# Fitting an antibody to the helices and loops of an HMA domain

The surface covered by this antibody was a patchwork of two helical stretches and their neighboring loops, with acidic side chains lying among hydrophobic ones. It belonged to an HMA domain-containing protein from Chloroflexota, and the binder was an Fv, a pair of heavy and light variable domains.

Target sequence: MNRMNSASTSVTLISPDISCEHCQRAIESTLGALQGVERVSVDIAGKSIQLSYDPARISLEQIEKQLDEIGYSIVH

Starting design: VH: QVQLVESGGGLVKPGGSLRLSCAASGFTFSDYWMSWVRQAPGKGLEWVGRIKNKEFGYTTDYAAPVKGRFTFSRDDSKNTLYLQMSSLKTEDTALYYCTTRIPELDIPGEAFLYWGQGTLVTVSS VL: DIQMTQSPSSLSASVGDRVTITCRASQSIFGFLNWYQQKPGKAPKFLIYAADSLAGGVPSRFRGSGSGTDFTLTISSLQPEDFATYYCQQSFLKLTTFGQGTKVEIK

The predicted pose of the binder on its target:
């Protein structure tokens, strides 16, 4: 039986449009449904998204595109 | 106390151009994203697009039927939203509302609390 | 894009009736649905947000419910001032869309 140690990539993304529990639910529900996204946690006060994902299954670019589609564009 | 007043509507031939304005008062205009929503006579509401504020780079989003033909702009020093329409079609005939979202409910796409009275655009030969 | 389909397109009702209007999304919008009321010759009035939360000043006879793709607006006891057209709007995607409207007429 082969065991794979997959390394998650963790990042904090800043989205100024985050302001309320509804924003949090939209982001967490949308990103949490993506294959390869392992953890999503929104900090409303910080306007930030703590994210871990498997880079072999999904790219940060794909996650950011999904965020843009639901109206939570990331600032760099 | 919040007031949105649209102007600039009128009769225009197909292929023509028209510029609408929306004068805002009673709130800090520069803090708000602004949207246009239209309603053809006897028909339903149709979102036209939005323009974000300075914090978000004044970026715009347009509904598919108007993309490439309509351009939004704003002048925060004049509390005024603009809609430049070009290549107008008969299906663009509508009452055009300017509207703004509710900041405390910051939802994508989102809720429209304050509306103007609308300005009528008629596109006819 | 997400299409929003309202049912019925119109209905006739009497004062005091319970009125139910449905709104269906072409894909899940979770709970990101708003309702508006529009009377003839007037701008729309914001009624309900986030599927079930009443906007300020909206009477408690209005109730929103649903999640995913199926949503309902209920008026528990219709009043004369409630004869209007009602629109749902998905606020999930940045390209927001309205339903086609449901006209509530006096019988």
């Amino acid at each position: 039986m082969n065991r794979m140690n997959s390394a998650s990539t963790s990042v904090t993304l800043i989205s100024p449009d985050i302001s309320c529990e509804h924003c949090q639910r939209a982001i967490e529900s949308t990103l949490g449904a993506l294959q390869g996204v392992e953890r999503v946690s929104v900090d409303i006060a910080g306007k930030s998204i703590q994210l871990s994902y498997d880079p072999a299954r999904i790219s940060l670019e794909q996650i950011e595109k999904q965020l843009d589609e639901i109206g939570y564009s990331i600032v760099h | 106390q919040v007031q949105l007043v649209e102007s600039g509507g009128g009769l225009v031939k197909p292929g023509g151009s028209l510029r609408l304005s929306c004068a805002a008062s009673g709130f800090t205009f520069s803090d708000y994203w602004m949207s246009w929503v239209r309603q053809a006579p006897g028909k339903g509401l149709e979102w036209v697009g939005r323009i974000k504020n300075k914090e978000f780079g004044y970026t715009t989003d347009y509904a598919a039927p108007v993309k490439g033909r309509f351009t939004f702009s704003r002048d925060d020093s004049k509390n005024t939203l603009y809609l430049q329409m070009s290549s107008l079609k008969t299906e663009d005939t509508a009452l055009y509302y300017c509207t703004t979202r509710i900041p405390e409910l910051d939802i994508p796409g989102e809720a429209f609390l304050y509306w103007g009275q609308g300005t009528l655009v008629t596109v006819s030969s | 894009d997400i299409q929003m389909t309202q049912s019925p397109s119109s209905l006739s009702a009497s004062v005091g009736d319970r009125v139910t209007i449905t709104c269906r999304a072409s894909q899940s919008i979770f709970g990101f649905l708003n309702w508006y009321q529009q009377k003839p010759g007037k701008a729309p009035k914001f009624l309900i947000y986030a599927a079930d939360s009443l906007a300020g000043g909206v009477p408690s006879r209005f109730r929103g419910s649903g999640s995913g793709t199926d949503f309902t607006l209920t008026i528990s006891s219709l009043q004369p001032e409630d004869f209007a057209t009602y629109y749902c709007q998905q606020s999930f995607l940045k390209l927001t869309t309205f339903g086609q409207g449901t006209k509530v007429e006096i019988k």

Residues are numbered sequentially along each chain, not by an antibody scheme. Binder residues are labeled heavy or light, and all others are the target's. One helical stretch included His22, Ala26, Ser29 and Thr30, and the other held Asp68, Glu69 and Ile70. The loops supplied Pro16, Asp17, Cys20 and the run from Gly71 to Val75.

Each variant was built on the template, meaning the best design up to that point, and compared with it. Every structure and effect described here was computed, not measured.

## 1. Heavy R101A

Heavy R101A was predicted to be strongly deleterious. Heavy Arg101, in CDR-H3, had no steady contact with the target, yet with alanine there the antibody could no longer be placed reliably. The contacts did not explain this, though the arginine may have supported the shape of its loop.

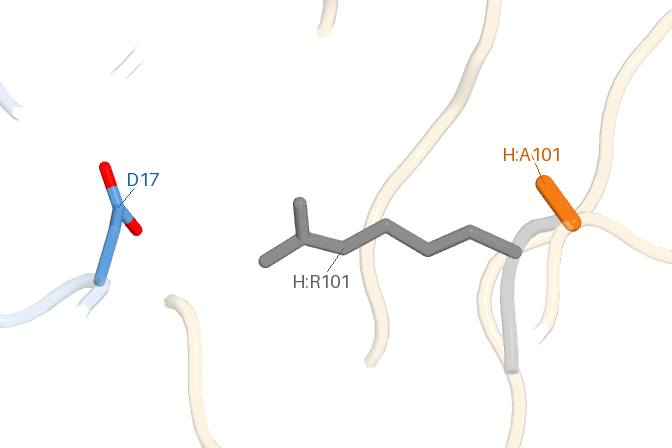
Heavy R101A and target Asp17, with the old side chain in gray, the new one in orange and the target in blue. Dashes in these pictures mark polar contacts in a single prediction; only those that persist from model to model count as bonds in the text.

## 2. Light F92W

Light F92W came out far behind in the prediction. Light Phe92, in CDR-L3, had rested against Thr30 and Ile70, spanning both helical stretches, whereas the variant had no dependable binding arrangement. Tryptophan is also aromatic, so its larger ring system may simply have been a poor fit.

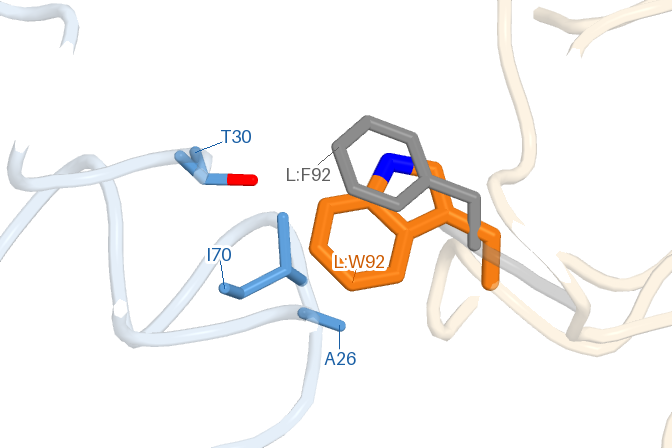
Light F92W with target Ala26, Thr30 and Ile70.

## 3. Heavy P108L and light F92G/L93M

Combining heavy P108L with light F92G/L93M was predicted to be severely damaging. In the template, heavy Pro108 had no consistent partner, light Phe92 lay against Thr30 and Ile70, and light Leu93 met Glu69 and Ile70. The variant's position on the target was uncertain. Losing the phenyl ring was a plausible cause, but the three mutations could not be judged separately.

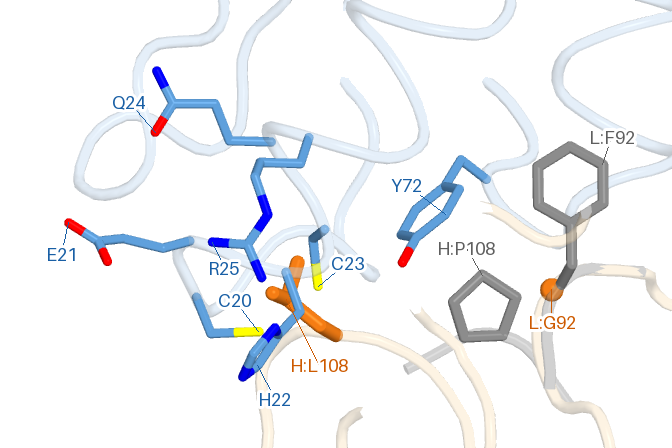
Heavy P108L and light F92G, overlaid on the template's pose, with target Cys20 through Arg25 and Tyr72.

## 4. Light F30L

With light F30L, the design came out ahead in the prediction. Light Phe30, in CDR-L1, had leaned on Ser29, while the leucine settled against Ala26, about one helical turn away. A smaller, branched side chain may have nestled more easily over the alanine's methyl group. This variant became the template.

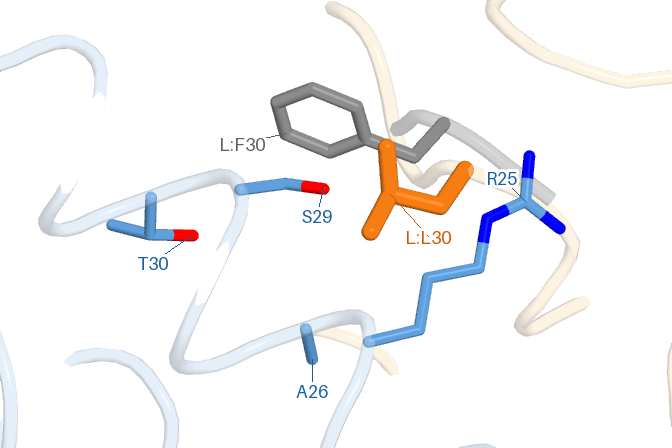
Light F30L with target Arg25, Ala26, Ser29 and Thr30.

## 5. Light L93M

On its own, light L93M was predicted to be neutral. Light Leu93 lay against Glu69 in the new template, and methionine did the same. The two are hydrophobic and similar in volume, so either could apparently cover the nonpolar stem of the glutamate. The template kept its leucine.

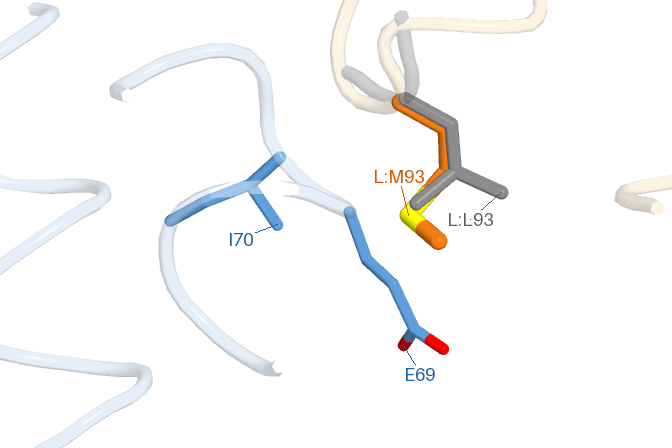
Light L93M with target Glu69 and Ile70.

## 6. Heavy D106L

The heavy D106L variant fell behind in the prediction. Heavy Asp106, in CDR-H3, had only grazed Cys20 and His22, and leucine found no lasting contact at all. The added hydrophobic surface thus gained no partner, and a polar residue may have better suited this spot at the rim of the interface.

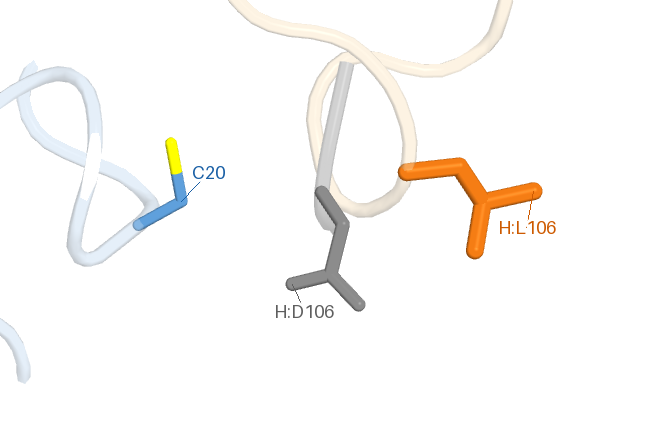
Heavy D106L with target Cys20.

## 7. Light L93G

Light L93G was predicted to be deleterious. Where leucine had sat against Glu69, glycine merely brushed Glu69 and Ile70. The effects spread: light Lys94 picked up packing with Gly71 but lost it with Asp68, and heavy Trp33 lost its packing with Asp17. Since methionine had been tolerated, the position seemed to need some bulk, perhaps both to cover the helix and to steady CDR-L3.

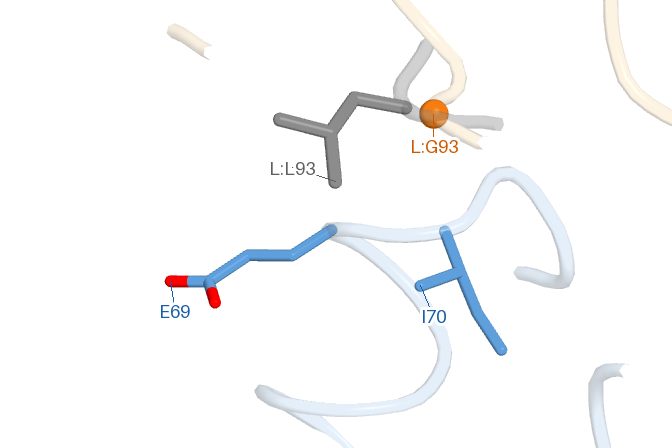
Light L93G with target Glu69 and Ile70.

## 8. Light F92V

The prediction put light F92V far behind the template. Light Phe92 had been in contact with Ile70, and with valine no convincing complex emerged. Valine is hydrophobic but short and branched near the backbone. Taken with the tryptophan result, this suggested that the site called for the particular reach and shape of phenylalanine.

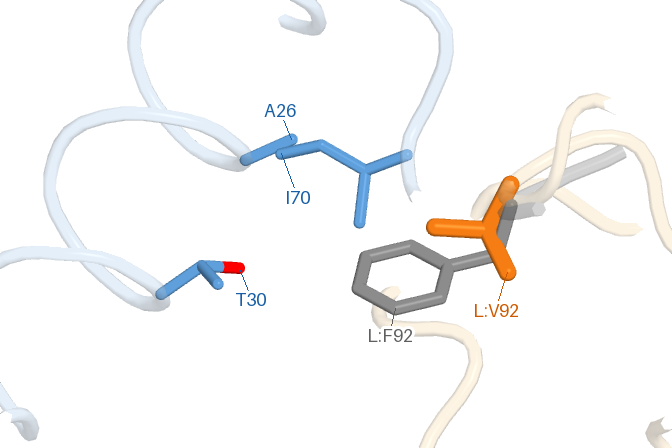
Light F92V, overlaid on the template's pose, with target Ala26, Thr30 and Ile70.

## 9. Heavy K52V

Heavy K52V was predicted to be highly damaging. Heavy Lys52, in CDR-H2, had formed a salt bridge with Asp17. Valine, lacking both the length and the charge, made no regular contact, and the antibody shifted on the target. The lysine had probably helped to anchor the heavy chain at this acidic loop residue.

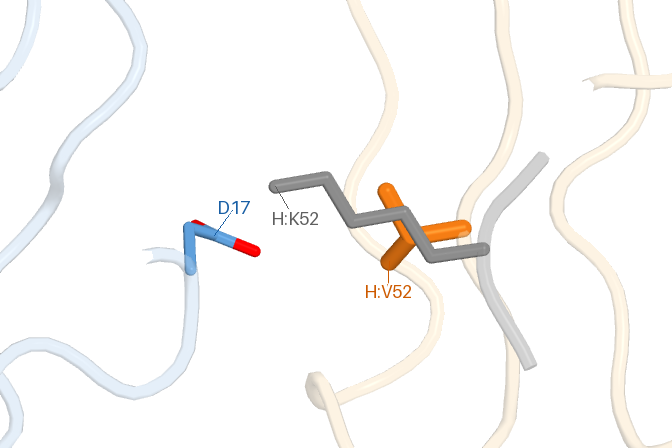
Heavy K52V with target Asp17.

## 10. Light K94S

Light K94S left the design behind in the prediction. Light Lys94 had lain along Asp68 and formed a salt bridge with it, while its backbone hydrogen-bonded to the backbone of Glu69. Serine kept only the backbone bond, which needs no particular side chain. The cost therefore probably came from losing the grip on Asp68.

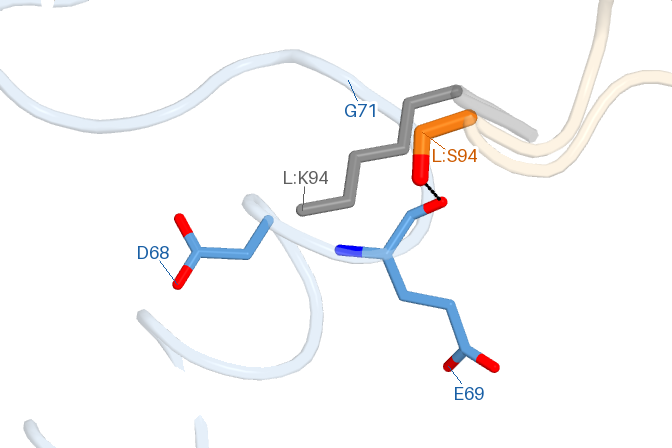
Light K94S with target Asp68, Glu69 and Gly71.

## 11. Light K94N

At the same position, light K94N was predicted to be damaging. Asparagine preserved the backbone bond to Glu69 and rested against Gly71, but the Asp68 contacts disappeared and the antibody moved. Neither neutral polar residue had made up for lysine, pointing to a preference for a long, positive side chain at this acidic helix end.

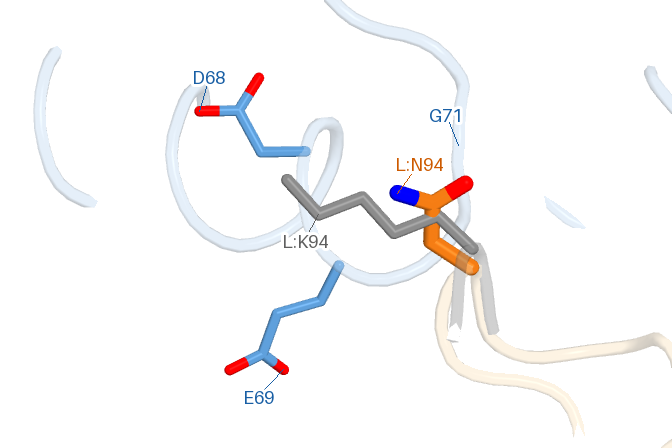
Light K94N with target Asp68, Glu69 and Gly71.

## 12. Light F32Y

The light F32Y variant came out far behind in the prediction. Like light Phe32 before it, the tyrosine lay against His22 and Ala26. However, the antibody changed position, and light Leu30 lost its contact with Ala26. The extra hydroxyl may have had no room, or no polar partner, in the original arrangement. A mutation can keep its own contacts and still disturb a neighbor's.

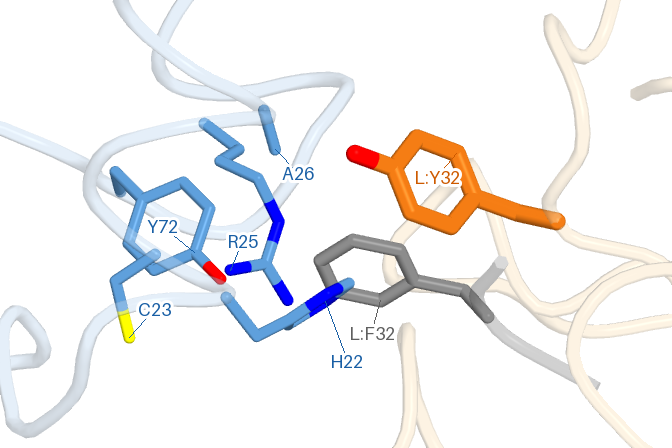
Light F32Y with target His22, Cys23, Arg25, Ala26 and Tyr72.

## 13. Heavy P108G and light F92M/K94I

Together, heavy P108G and light F92M/K94I were predicted to be strongly deleterious. In this template, heavy Pro108 met His22, light Phe92 met Ile70, and light Lys94 held Asp68 and the Glu69 backbone. The variant could not be positioned with any certainty. It had given up a rigid proline, an aromatic ring and a positive charge at once, and any of these could have mattered.

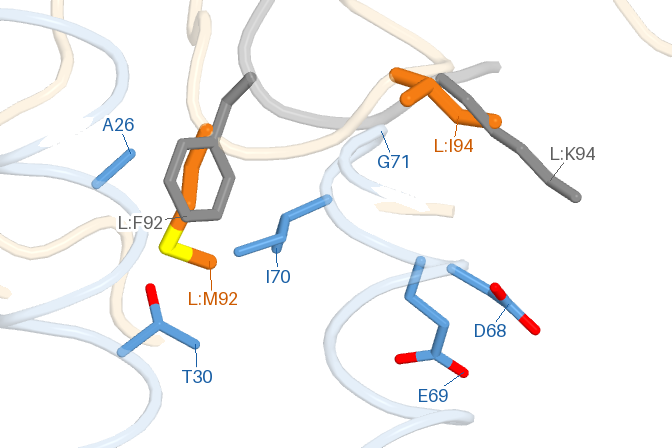
Light F92M/K94I with target Ala26, Thr30 and Asp68 through Gly71.

## 14. Heavy P103R and light G31A/L93M

Together, heavy P103R and light G31A/L93M were predicted to be beneficial. Heavy position 103 had no steady target contact as either proline or arginine. Light Ala31 just reached His22, where glycine had had no regular partner, and light Met93 took over leucine's contact with Glu69. Nearby, light Lys94 gained packing against Glu69.

Light L93M had been neutral alone, so the gain presumably involved one of the other mutations or the combination, but none could be singled out. All three were carried into the new template.

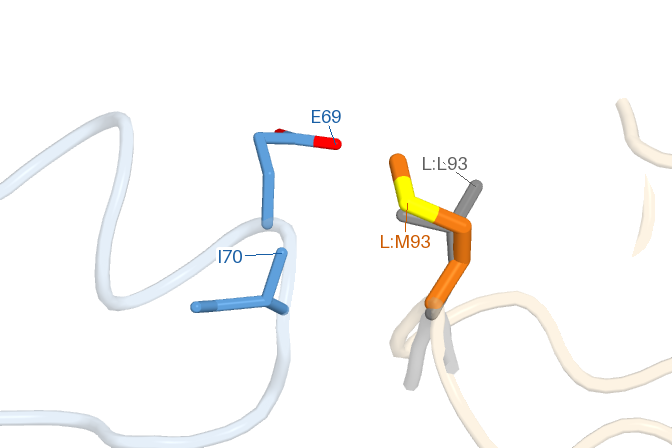
Light L93M with target Glu69 and Ile70.

## 15. Light L95E

Light L95E came out behind in the prediction. Neither light Leu95 nor the glutamate engaged the target consistently, so direct contacts offered no explanation. The mutation may have unsettled CDR-L3, or its negative charge may have been unwelcome on a loop facing Asp68 and Glu69.

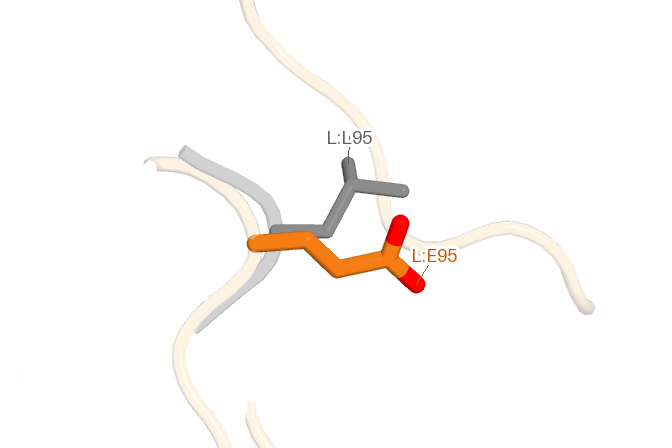
Light L95E, with no target residue near enough to be drawn.

## 16. Heavy W33Y

Heavy W33Y was predicted to be highly advantageous. Heavy Trp33, in CDR-H1, had rested against Asp17, and tyrosine kept that contact while adding a hydrogen bond to the same residue. A phenolic hydroxyl is a good donor for an aspartate, which probably made tyrosine the better match for this polar loop. The mutation was kept.

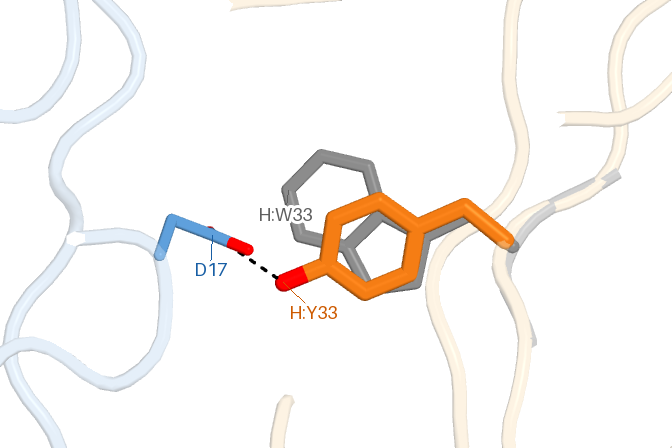
Heavy W33Y with target Asp17.

## The resulting design

The best design overall was variant 16, which carried heavy W33Y/P103R and light F30L/G31A/L93M. It came out far ahead of the starting design in the prediction, and its interface was modelled with confidence.

Final sequence: VH: QVQLVESGGGLVKPGGSLRLSCAASGFTFSDYYMSWVRQAPGKGLEWVGRIKNKEFGYTTDYAAPVKGRFTFSRDDSKNTLYLQMSSLKTEDTALYYCTTRIRELDIPGEAFLYWGQGTLVTVSS VL: DIQMTQSPSSLSASVGDRVTITCRASQSILAFLNWYQQKPGKAPKFLIYAADSLAGGVPSRFRGSGSGTDFTLTISSLQPEDFATYYCQQSFMKLTTFGQGTKVEIK

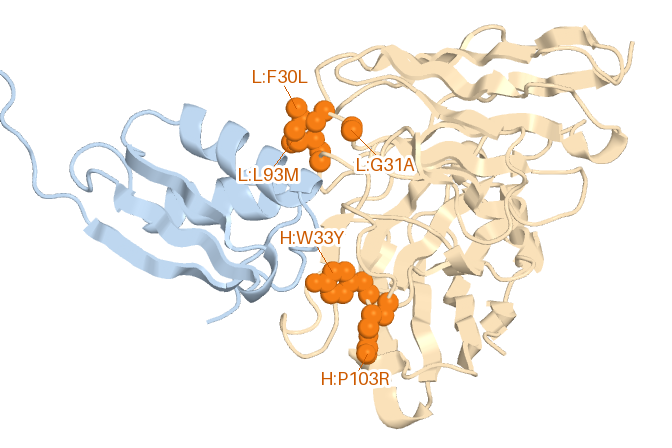
The whole final complex, with the target in pale blue, the binder in pale orange and the side chains that differ from the start as orange spheres.

## What this target wants from a binder

At the target's loops, the predictions favored aromatic packing combined with hydrogen bond donors. Tyrosine at heavy 33 offered both to Asp17. Lysine was strongly preferred to valine at heavy 52, although in the final complex it hydrogen-bonded to Ser73 instead of pairing with Asp17. Heavy Phe56 covered Pro16, Ser73 and Val75, and heavy Glu55 also met Val75, but neither was varied.

Along the helices, the predictions favored closely fitted hydrophobic side chains: leucine at light 30 against Ala26, phenylalanine at light 32 against His22 and Ala26, and phenylalanine at light 92 against Ile70. Heavy Pro108 and light Ala50 added packing around His22. Light 93 accepted leucine or methionine over Glu69, while light 94 did best as lysine, which ended up forming salt bridges with Asp68 and Glu69. Heavy Asp61, in the framework, remained close to the like charge of Asp68, a possible liability that went untested.

The changes to avoid, according to the predictions, were resizing light Phe92, adding a hydroxyl to light Phe32, cutting light 93 down to glycine, and trading either interface lysine for a shorter, neutral residue. Heavy R101A, heavy D106L and light L95E were also disfavored, a reminder that a residue with little or no target contact is not necessarily free to change.